# Antibody Fv design against a luciferase domain-containing protein

The target was a luciferase domain-containing protein from Sphingobacteriaceae, or possibly one domain of it. Its site comprised two helical stretches and adjoining loop residues.

Target sequence: MDNIEAEVEKWTGITTSIHKYGGLQFNLGRRELGHIHSNGLLDMLLSRKIKQQLMEEDGRVQHHHSFKNSGWISFYIKDEADMDFAISLLRMAYEHHKK

Starting Fv: VH: QVQLQQSGADLVRPGASVKLSCTASGFTISNVAIHWVKQRPEQGLEWIGRIQTKKGLIKYAPKFQDKATLTADTSSNTAYLQLSSLTSEDTAVYYCGRYDEAISWGQGTTLTVSS VL: DIVMTQSQKLMSTSVGDRVSITCKASQIIDDFLAWYQQKPGQSPKPLIYLGSARHTGVPDRFTGSGSGTDFTLTINNVQSDDLADYFCLQTDSLPLTFGAGTKLELK

The two are predicted to dock like this:
């Protein structure tokens, strides 16, 4: 997880905080962009349209378990290739929300 | 490390069918949508369709509905584009692609339809 | 189908120049626009996604701007390696549709 934090912290306007239950949270200004739980679960916020498109493009992207009717998605990070995909997902959210 | 390797150039006669392949390495093809496009020098790029087998999502552009069939084989990690009733208009380079920030394409397959 | 129009078919430039390539959508596509570079005999390579985000590994002299219907790819400090075809792709809705491309060449 440290390589994800190190990369995302470089992005203009990103701050990090400790998420509830000890995970890592990424913020854009006062907005939560997403967070990574200690078990490797990435939860992040997208527009509903981008979420719909992503779920059509990649079957590993899931609804958030609690906020299924929102732009929130979940993705389990299991290996190094998943870490690269997680960075790409966070970059997409970052670029969309900073507009 | 993530790659889409496409089958080699093919020369076929009008009226035949052909099956072009697109093999994934570094990821499981059934987890992602695979897009197919056709490129001709004077007509540019045209989207043929997309297949994502895990969610059963298959979509064709209207002009390719009677020309193209998209399939995938999870055991060989390969997606296929089948083109039927070939004519000279099917002479083109065909690309498969996957989403990764944007759609990233394989190296392409040149198909020549000639008598 | 959404029509993507690149009004400049061919642009001549010099190394070191700043070049702007335009793309217009026939309807609002918000920021669902990508830019691609293609050299002869090669597959298209992504440059920009979501209108302005650089794809991994793309130099910062490539800049995407615009939203809605009008989009611009700007290449600062043009290098000889930048001589290629450039085209846009709308990713708002299916079928995906491409601009016809703009060829960039040296004077």
């Amino acid at each position: 997880m440290d390589n994800i934090e190190a990369e995302v912290e470089k992005w203009t306007g990103i701050t990090t905080s400790i998420h509830k239950y000890g995970g890592l949270q990424f913020n854009l200004g006062r907005r939560e962009l997403g967070h990574i739980h200690s078990n490797g679960l990435l939860d992040m916020l997208l527009s509903r349209k981008i979420k719909q498109q992503l779920m059509e493009e990649d079957g590993r992207v899931q609804h958030h378990h609690s906020f299924k009717n929102s732009g929130w998605i979940s993705f389990y990070i299991k290996d190094e290739a998943d870490m690269d995909f997680a960075i790409s997902l966070l970059r997409m959210a970052y670029e969309h929300h900073k507009k | 490390q993530v790659q889409l390797q496409q089958s080699g150039a093919d020369l076929v006669r009008p009226g035949a069918s052909v099956k072009l392949s697109c093999t994934a390495s570094g990821f499981t093809i059934s987890n992602v949508a695979i897009h197919w496009v056709k490129q001709r020098p004077e007509q540019g790029l045209e989207w043929i369709g997309r297949i994502q087998t895990k969610k059963g999502l298959i979509k064709y552009a209207p002009k390719f509905q009677d020309k193209a069939t998209l399939t995938a084989d999870t055991s060989s990690n390969t997606a296929y584009l089948q083109l039927s009733s070939l004519t000279s208009e099917d002479t083109a380079v065909y690309y498969c692609g996957r989403y990764d920030e944007a759609i990233s394409w394989g190296q392409g397959t040149t198909l020549t339809v000639s008598s | 189908d959404i029509v993507m129009t690149q009004s400049q078919k061919l642009m001549s430039t010099s190394v070191g120049d700043r070049v702007s390539i335009t793309c217009k959508a026939s309807q609002i596509i918000d920021d669902f626009l990508a830019w691609y570079q293609q050299k002869p005999g090669q597959s298209p390579k992504p440059l920009i996604y979501l209108g302005s985000a650089r794809h991994t590994g793309v130099p910062d002299r490539f800049t995407g701007s615009g939203s809605g219907t009008d989009f611009t790819l700007t290449i600062n400090n043009v290098q000889s390696d930048d001589l290629a075809d450039y085209f846009c792709l709308q990713t708002d809705s299916l079928p995906l549709t491409f601009g016809a491309g703009t060829k960039l060449e040296l004077k």

Numbering is sequential along each chain, with no antibody scheme applied. All structures and outcomes were computed rather than measured.

In the starting model, the heavy chain gripped the target around Glu56, Glu57 and Gly59, while the light chain reached target Lys49, Gln53 and Lys99. Each mutant was compared with its parent, the best design up to that point.

## 1. Heavy-chain D100S + light-chain T91P

According to the structural model, heavy-chain D100S + light-chain T91P left binding about the same. Heavy-chain Asp100 had grazed target Ser88, and serine only brushed Phe85, Ser88 and Met92. Light-chain residue 91 bonded to target Gln53 through its backbone, which proline still allowed. Neither change was kept.

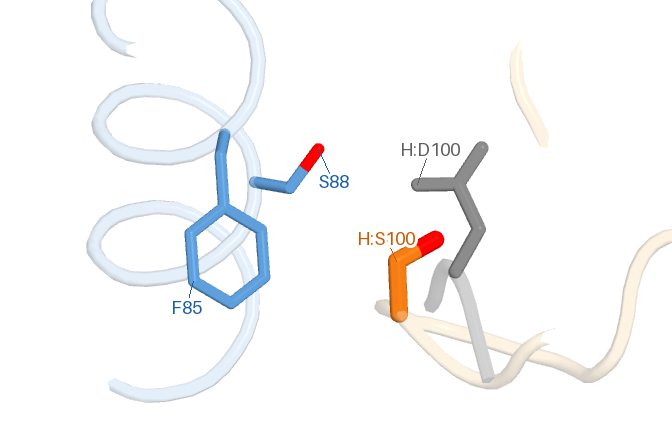
Heavy-chain D100S near target Phe85 and Ser88, with the old side chain gray, the new one orange and target residues blue. The close-ups each come from a single predicted structure, whose polar contacts are dashed; only those that persist from model to model count as bonds in the text.

## 2. Heavy-chain Q52L + light-chain F32Y

With heavy-chain Q52L + light-chain F32Y, predicted binding deteriorated sharply. In the parent, heavy-chain Gln52 skirted the target's Gly59 loop, and light-chain Phe32 lay against target Lys49, Ile50 and Gln53. The mutant could not be placed reliably, and the pair was dropped without either change being singled out.

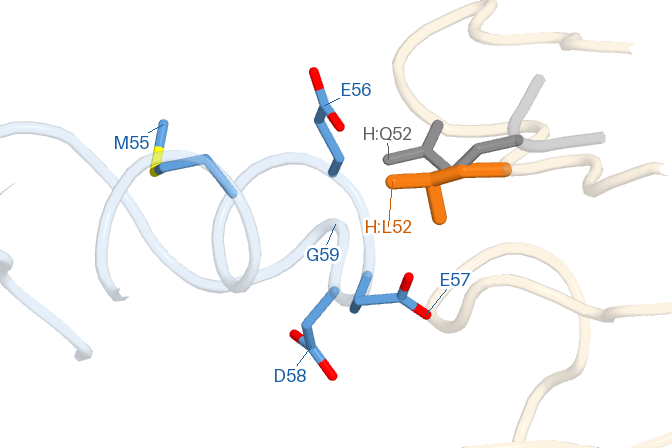
Heavy-chain Q52L beside target Met55 through Gly59.

## 3. Heavy-chain K55L + Y99I

The binder bearing heavy-chain K55L + Y99I was predicted to engage the target far less tightly than the parent. Lys55 had hydrogen-bonded to the backbone of target Met55, and Tyr99 had rested on target Leu54, Glu57 and Met92. Losing the amine or the ring could have been responsible, but no dependable complex emerged. Both changes were discarded.

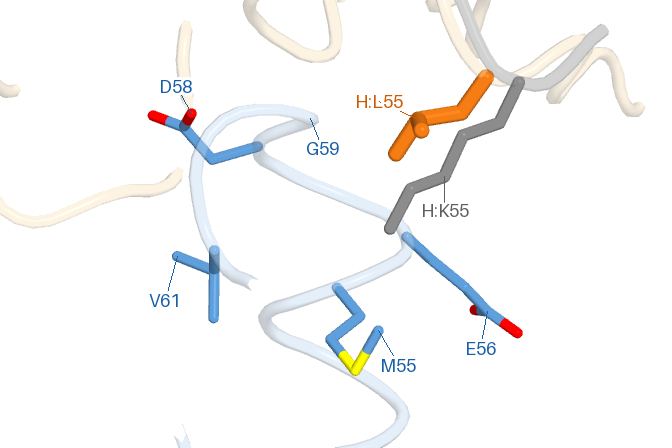
Heavy-chain K55L laid onto the parent's pose, near target Met55, Glu56 and Gly59.

## 4. Light-chain L50D

In the model, light-chain L50D greatly decreased binding and was rejected. Leu50 had made a backbone hydrogen bond to target Lys99, which aspartate could in principle also make. A charge may have been unwelcome near target Ile50 and Met92, though the mutant's position was too uncertain to tell.

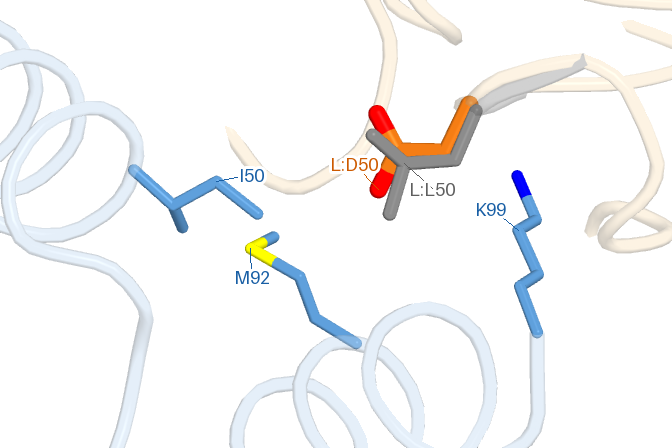
Light-chain L50D laid onto the parent's pose, near target Ile50, Met92 and Lys99.

## 5. Heavy-chain H35T

With heavy-chain H35T, computed binding deteriorated. His35 had both hydrogen-bonded to and pressed against target Glu57, whereas the shorter threonine made no lasting contact. Heavy-chain Arg50 and Gln52 picked up Glu57, apparently without making up the loss, and heavy-chain Tyr99 lost its packing against target Leu54 and Met92. Histidine stayed.

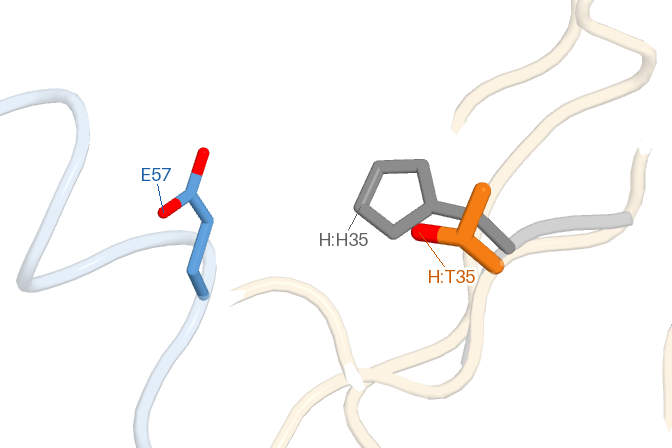
Heavy-chain H35T beside target Glu57.

## 6. Light-chain Y49D

The light-chain Y49D mutant was expected to bind less tightly than the parent. This framework tyrosine had lightly touched target Arg91, Met92 and Glu95; with aspartate, the binding mode was unresolved. Repulsion from Glu95 or loss of the ring's surface might explain the result. The change was dropped.

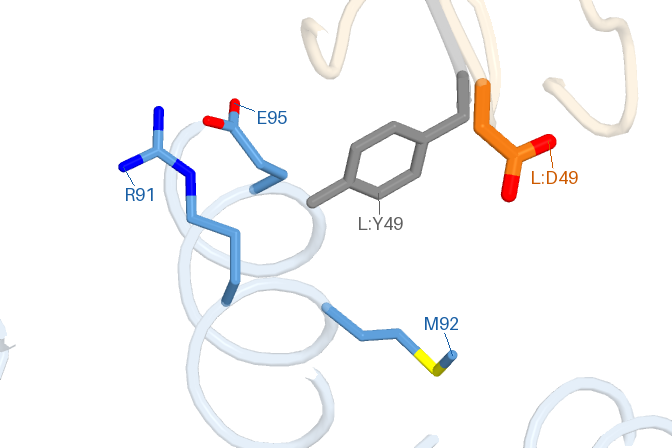
Light-chain Y49D near target Arg91, Met92 and Glu95.

## 7. Heavy-chain K55T

According to the model, heavy-chain K55T strongly decreased binding and was not kept. No trustworthy placement was found, but threonine was probably too short to replace lysine's hydrogen bond to the target Met55 backbone. Unlike mutant 3, this one isolated the importance of Lys55.

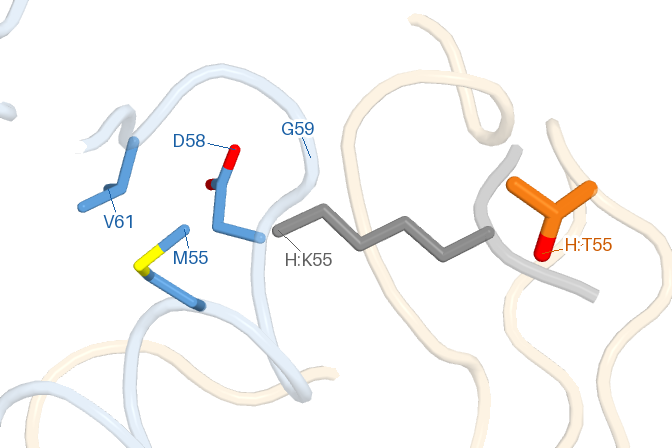
Heavy-chain K55T laid onto the parent's pose, near target Met55, Asp58 and Gly59.

## 8. Heavy-chain R50N

With heavy-chain R50N, predicted binding weakened. Arg50 had formed a salt bridge with target Glu56, which short, neutral asparagine cannot do. That loss was the likely cause, although the mutant's geometry remained uncertain. Arginine was retained.

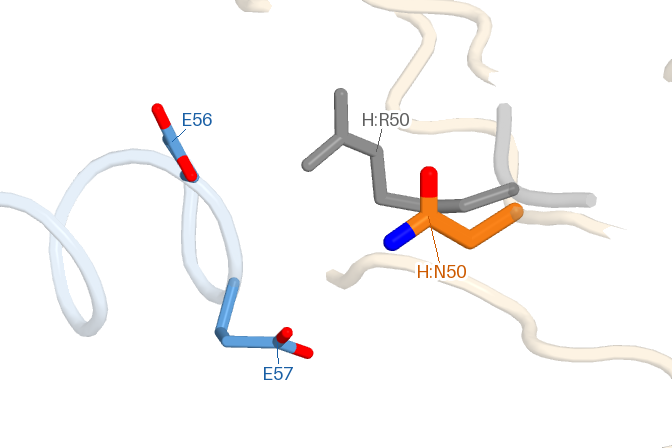
Heavy-chain R50N near target Glu56 and Glu57.

## 9. Heavy-chain V32R

The binder bearing heavy-chain V32R was modelled as engaging the target about as tightly as the parent. Where valine had made only glancing contact, arginine formed a salt bridge with target Asp58 and a hydrogen bond to the Glu57 backbone. Light-chain Tyr49 also settled against target Glu95. These gains may have been cancelled by lost packing, of heavy-chain Tyr99 against target Leu54 and Met92 and of light-chain Phe32 against target Gln53. The parent stood.

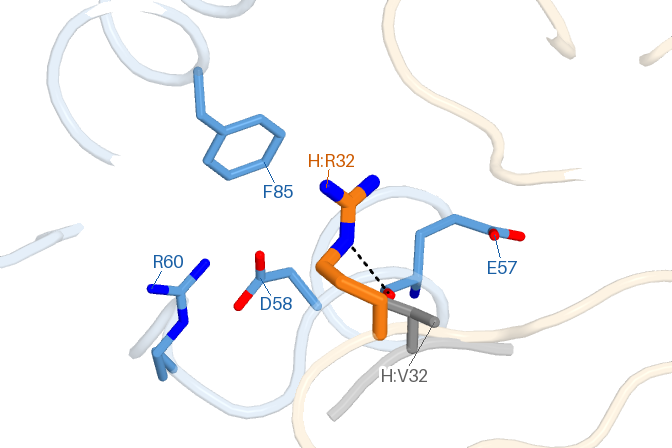
Heavy-chain V32R near target Glu57, Asp58, Arg60 and Phe85.

## 10. Heavy-chain A33N + Q52R

In the model, heavy-chain A33N + Q52R markedly decreased binding. Ala33 had sat against target Glu57, joined backbone to backbone by a hydrogen bond, with Gln52 at the edge of the same stretch. Either larger side chain might have crowded this close approach, but no reliable structure was available to confirm it. Neither was carried forward.

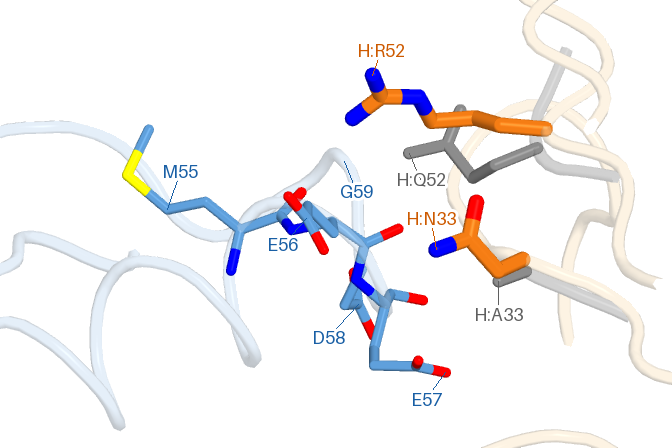
Heavy-chain A33N + Q52R laid onto the parent's pose, beside target Met55 through Gly59.

## 11. Heavy-chain D100N + light-chain T91Y

With heavy-chain D100N + light-chain T91Y, predicted binding improved, and this mutant became the parent. Heavy-chain Asn100 brushed target Phe85 as well as Ser88, while light-chain Tyr91 preserved the backbone bond to target Gln53. Such similar contacts did not explain the gain or assign it to either change. Mutant 1 had also removed the aspartate's charge, with no net benefit.

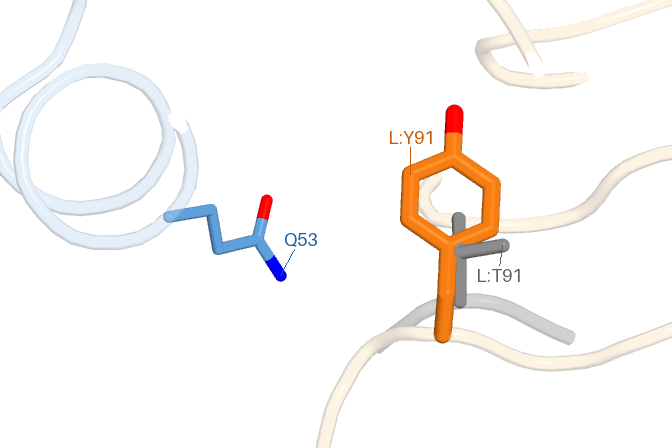
Light-chain T91Y beside target Gln53.

## 12. Heavy-chain N31D + light-chain F32Y

The binder bearing heavy-chain N31D + light-chain F32Y was predicted to hold the target less tightly than its parent and was set aside. Like asparagine, heavy-chain Asp31 bonded to the target Gly59 backbone and leaned on Arg60, with no new salt bridge. Light-chain Tyr32 still met target Lys49 and Ile50 but lost the packing against Gln53. F32Y had now appeared in two weaker mutants, although never alone.

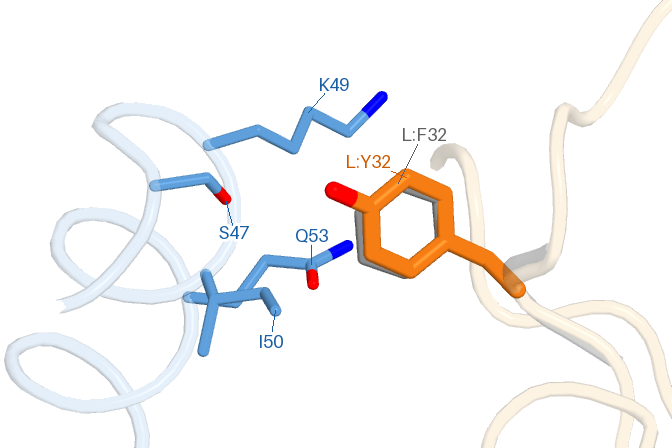
Light-chain F32Y near target Lys49, Ile50 and Gln53.

## 13. Heavy-chain E101Q

According to the model, heavy-chain E101Q increased binding and was carried forward. Glutamate had only skimmed target Ser88, Arg91 and Met92, whereas glutamine nestled against Ser88 and Met92. Heavy-chain Asn100 also gained packing against target Phe85, and light-chain Tyr49 against target Met92. An amide is easier to bury than a carboxylate, which probably suited this partly hydrophobic helix face.

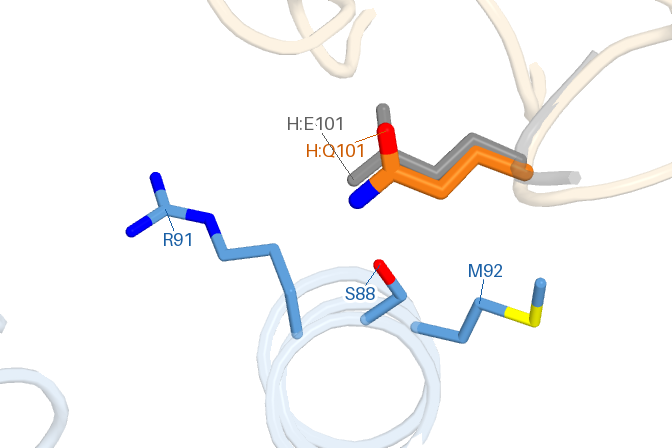
Heavy-chain E101Q near target Ser88, Arg91 and Met92.

## 14. Heavy-chain K54R + Y99F

With heavy-chain K54R + Y99F, computed binding deteriorated. Arg54 kept lysine's contact with target Gly59 and added Arg60, but Phe99 scarcely reached target Glu57, where tyrosine had covered Leu54, Glu57 and Met92. Heavy-chain Arg98 also lost a salt bridge with target Asp58, and heavy-chain Asn100 its packing against target Phe85. The tyrosine hydroxyl may have helped seat CDR-H3, though K54R could also have contributed. Neither change was kept.

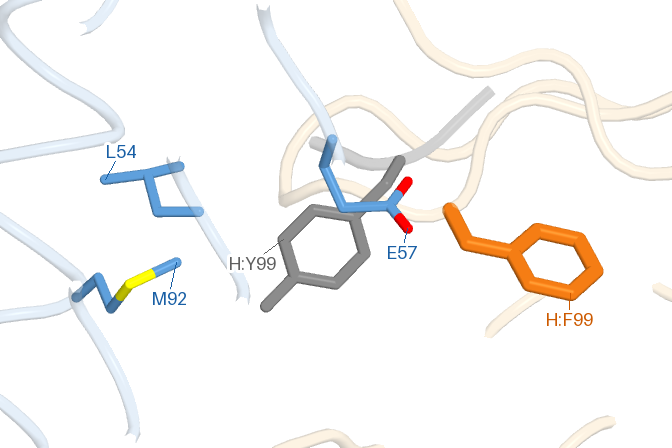
Heavy-chain Y99F near target Leu54, Glu57 and Met92.

## 15. Light-chain D30E + H55L

The binder bearing light-chain D30E + H55L was predicted to engage the target more tightly than the parent, and both changes were kept. Neither position made stable target contact before or after. Heavy-chain Gln101 gained a hydrogen bond to the target Ser88 backbone, suggesting an indirect effect of one or both changes.

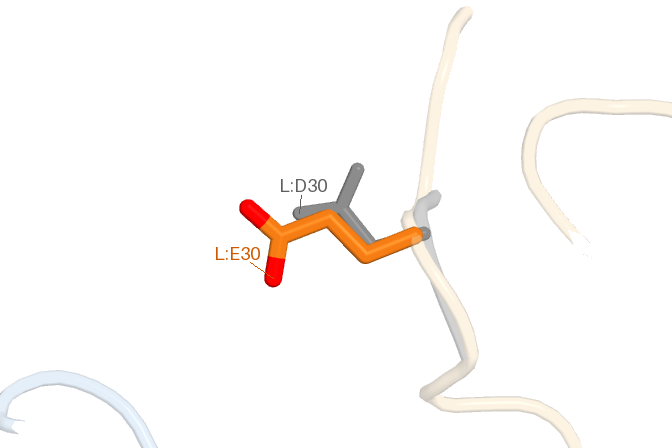
Light-chain D30E, with no target residue close enough to be drawn.

## Final design

Mutant 15 was the best overall, with predicted binding far better than that of the starting Fv. It carried heavy-chain D100N + E101Q and light-chain D30E + H55L + T91Y.

Final Fv: VH: QVQLQQSGADLVRPGASVKLSCTASGFTISNVAIHWVKQRPEQGLEWIGRIQTKKGLIKYAPKFQDKATLTADTSSNTAYLQLSSLTSEDTAVYYCGRYNQAISWGQGTTLTVSS VL: DIVMTQSQKLMSTSVGDRVSITCKASQIIEDFLAWYQQKPGQSPKPLIYLGSARLTGVPDRFTGSGSGTDFTLTINNVQSDDLADYFCLQYDSLPLTFGAGTKLELK

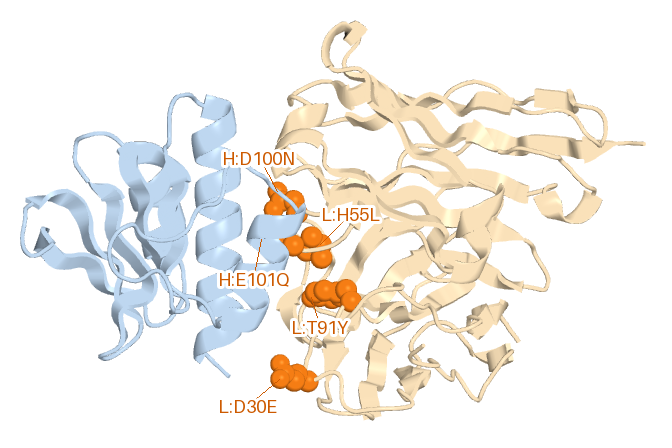
The whole final complex, with the target pale blue, the binder pale orange and side chains that differ from the start as orange spheres.

## What the target wanted

Around target Met55 to Gly59, the predictions favored keeping the original heavy-chain polar contacts: histidine at 35 for Glu57, a long cation at 50 for Glu56, and lysine at 55 for the Met55 backbone. Paired changes gave weaker support for a small residue at heavy-chain 33, tyrosine at heavy-chain 99 and phenylalanine at light-chain 32. Light-chain Asp31 and Asp92 formed salt bridges with target Lys99 and Lys49, respectively, but were never varied.

Along the target helix from Phe85 to Glu95, the models preferred uncharged partners, most clearly glutamine at heavy-chain 101. Heavy-chain Asn100 with light-chain Tyr91, and light-chain Glu30 with Leu55, were favored as pairs.

The predictions argued against aspartate at light-chain 49 or 50, against shortening the heavy-chain polar anchors, and against enlarging heavy-chain 33 and 52 together. Even a new salt bridge brought no predicted gain when aromatic packing was lost along with it.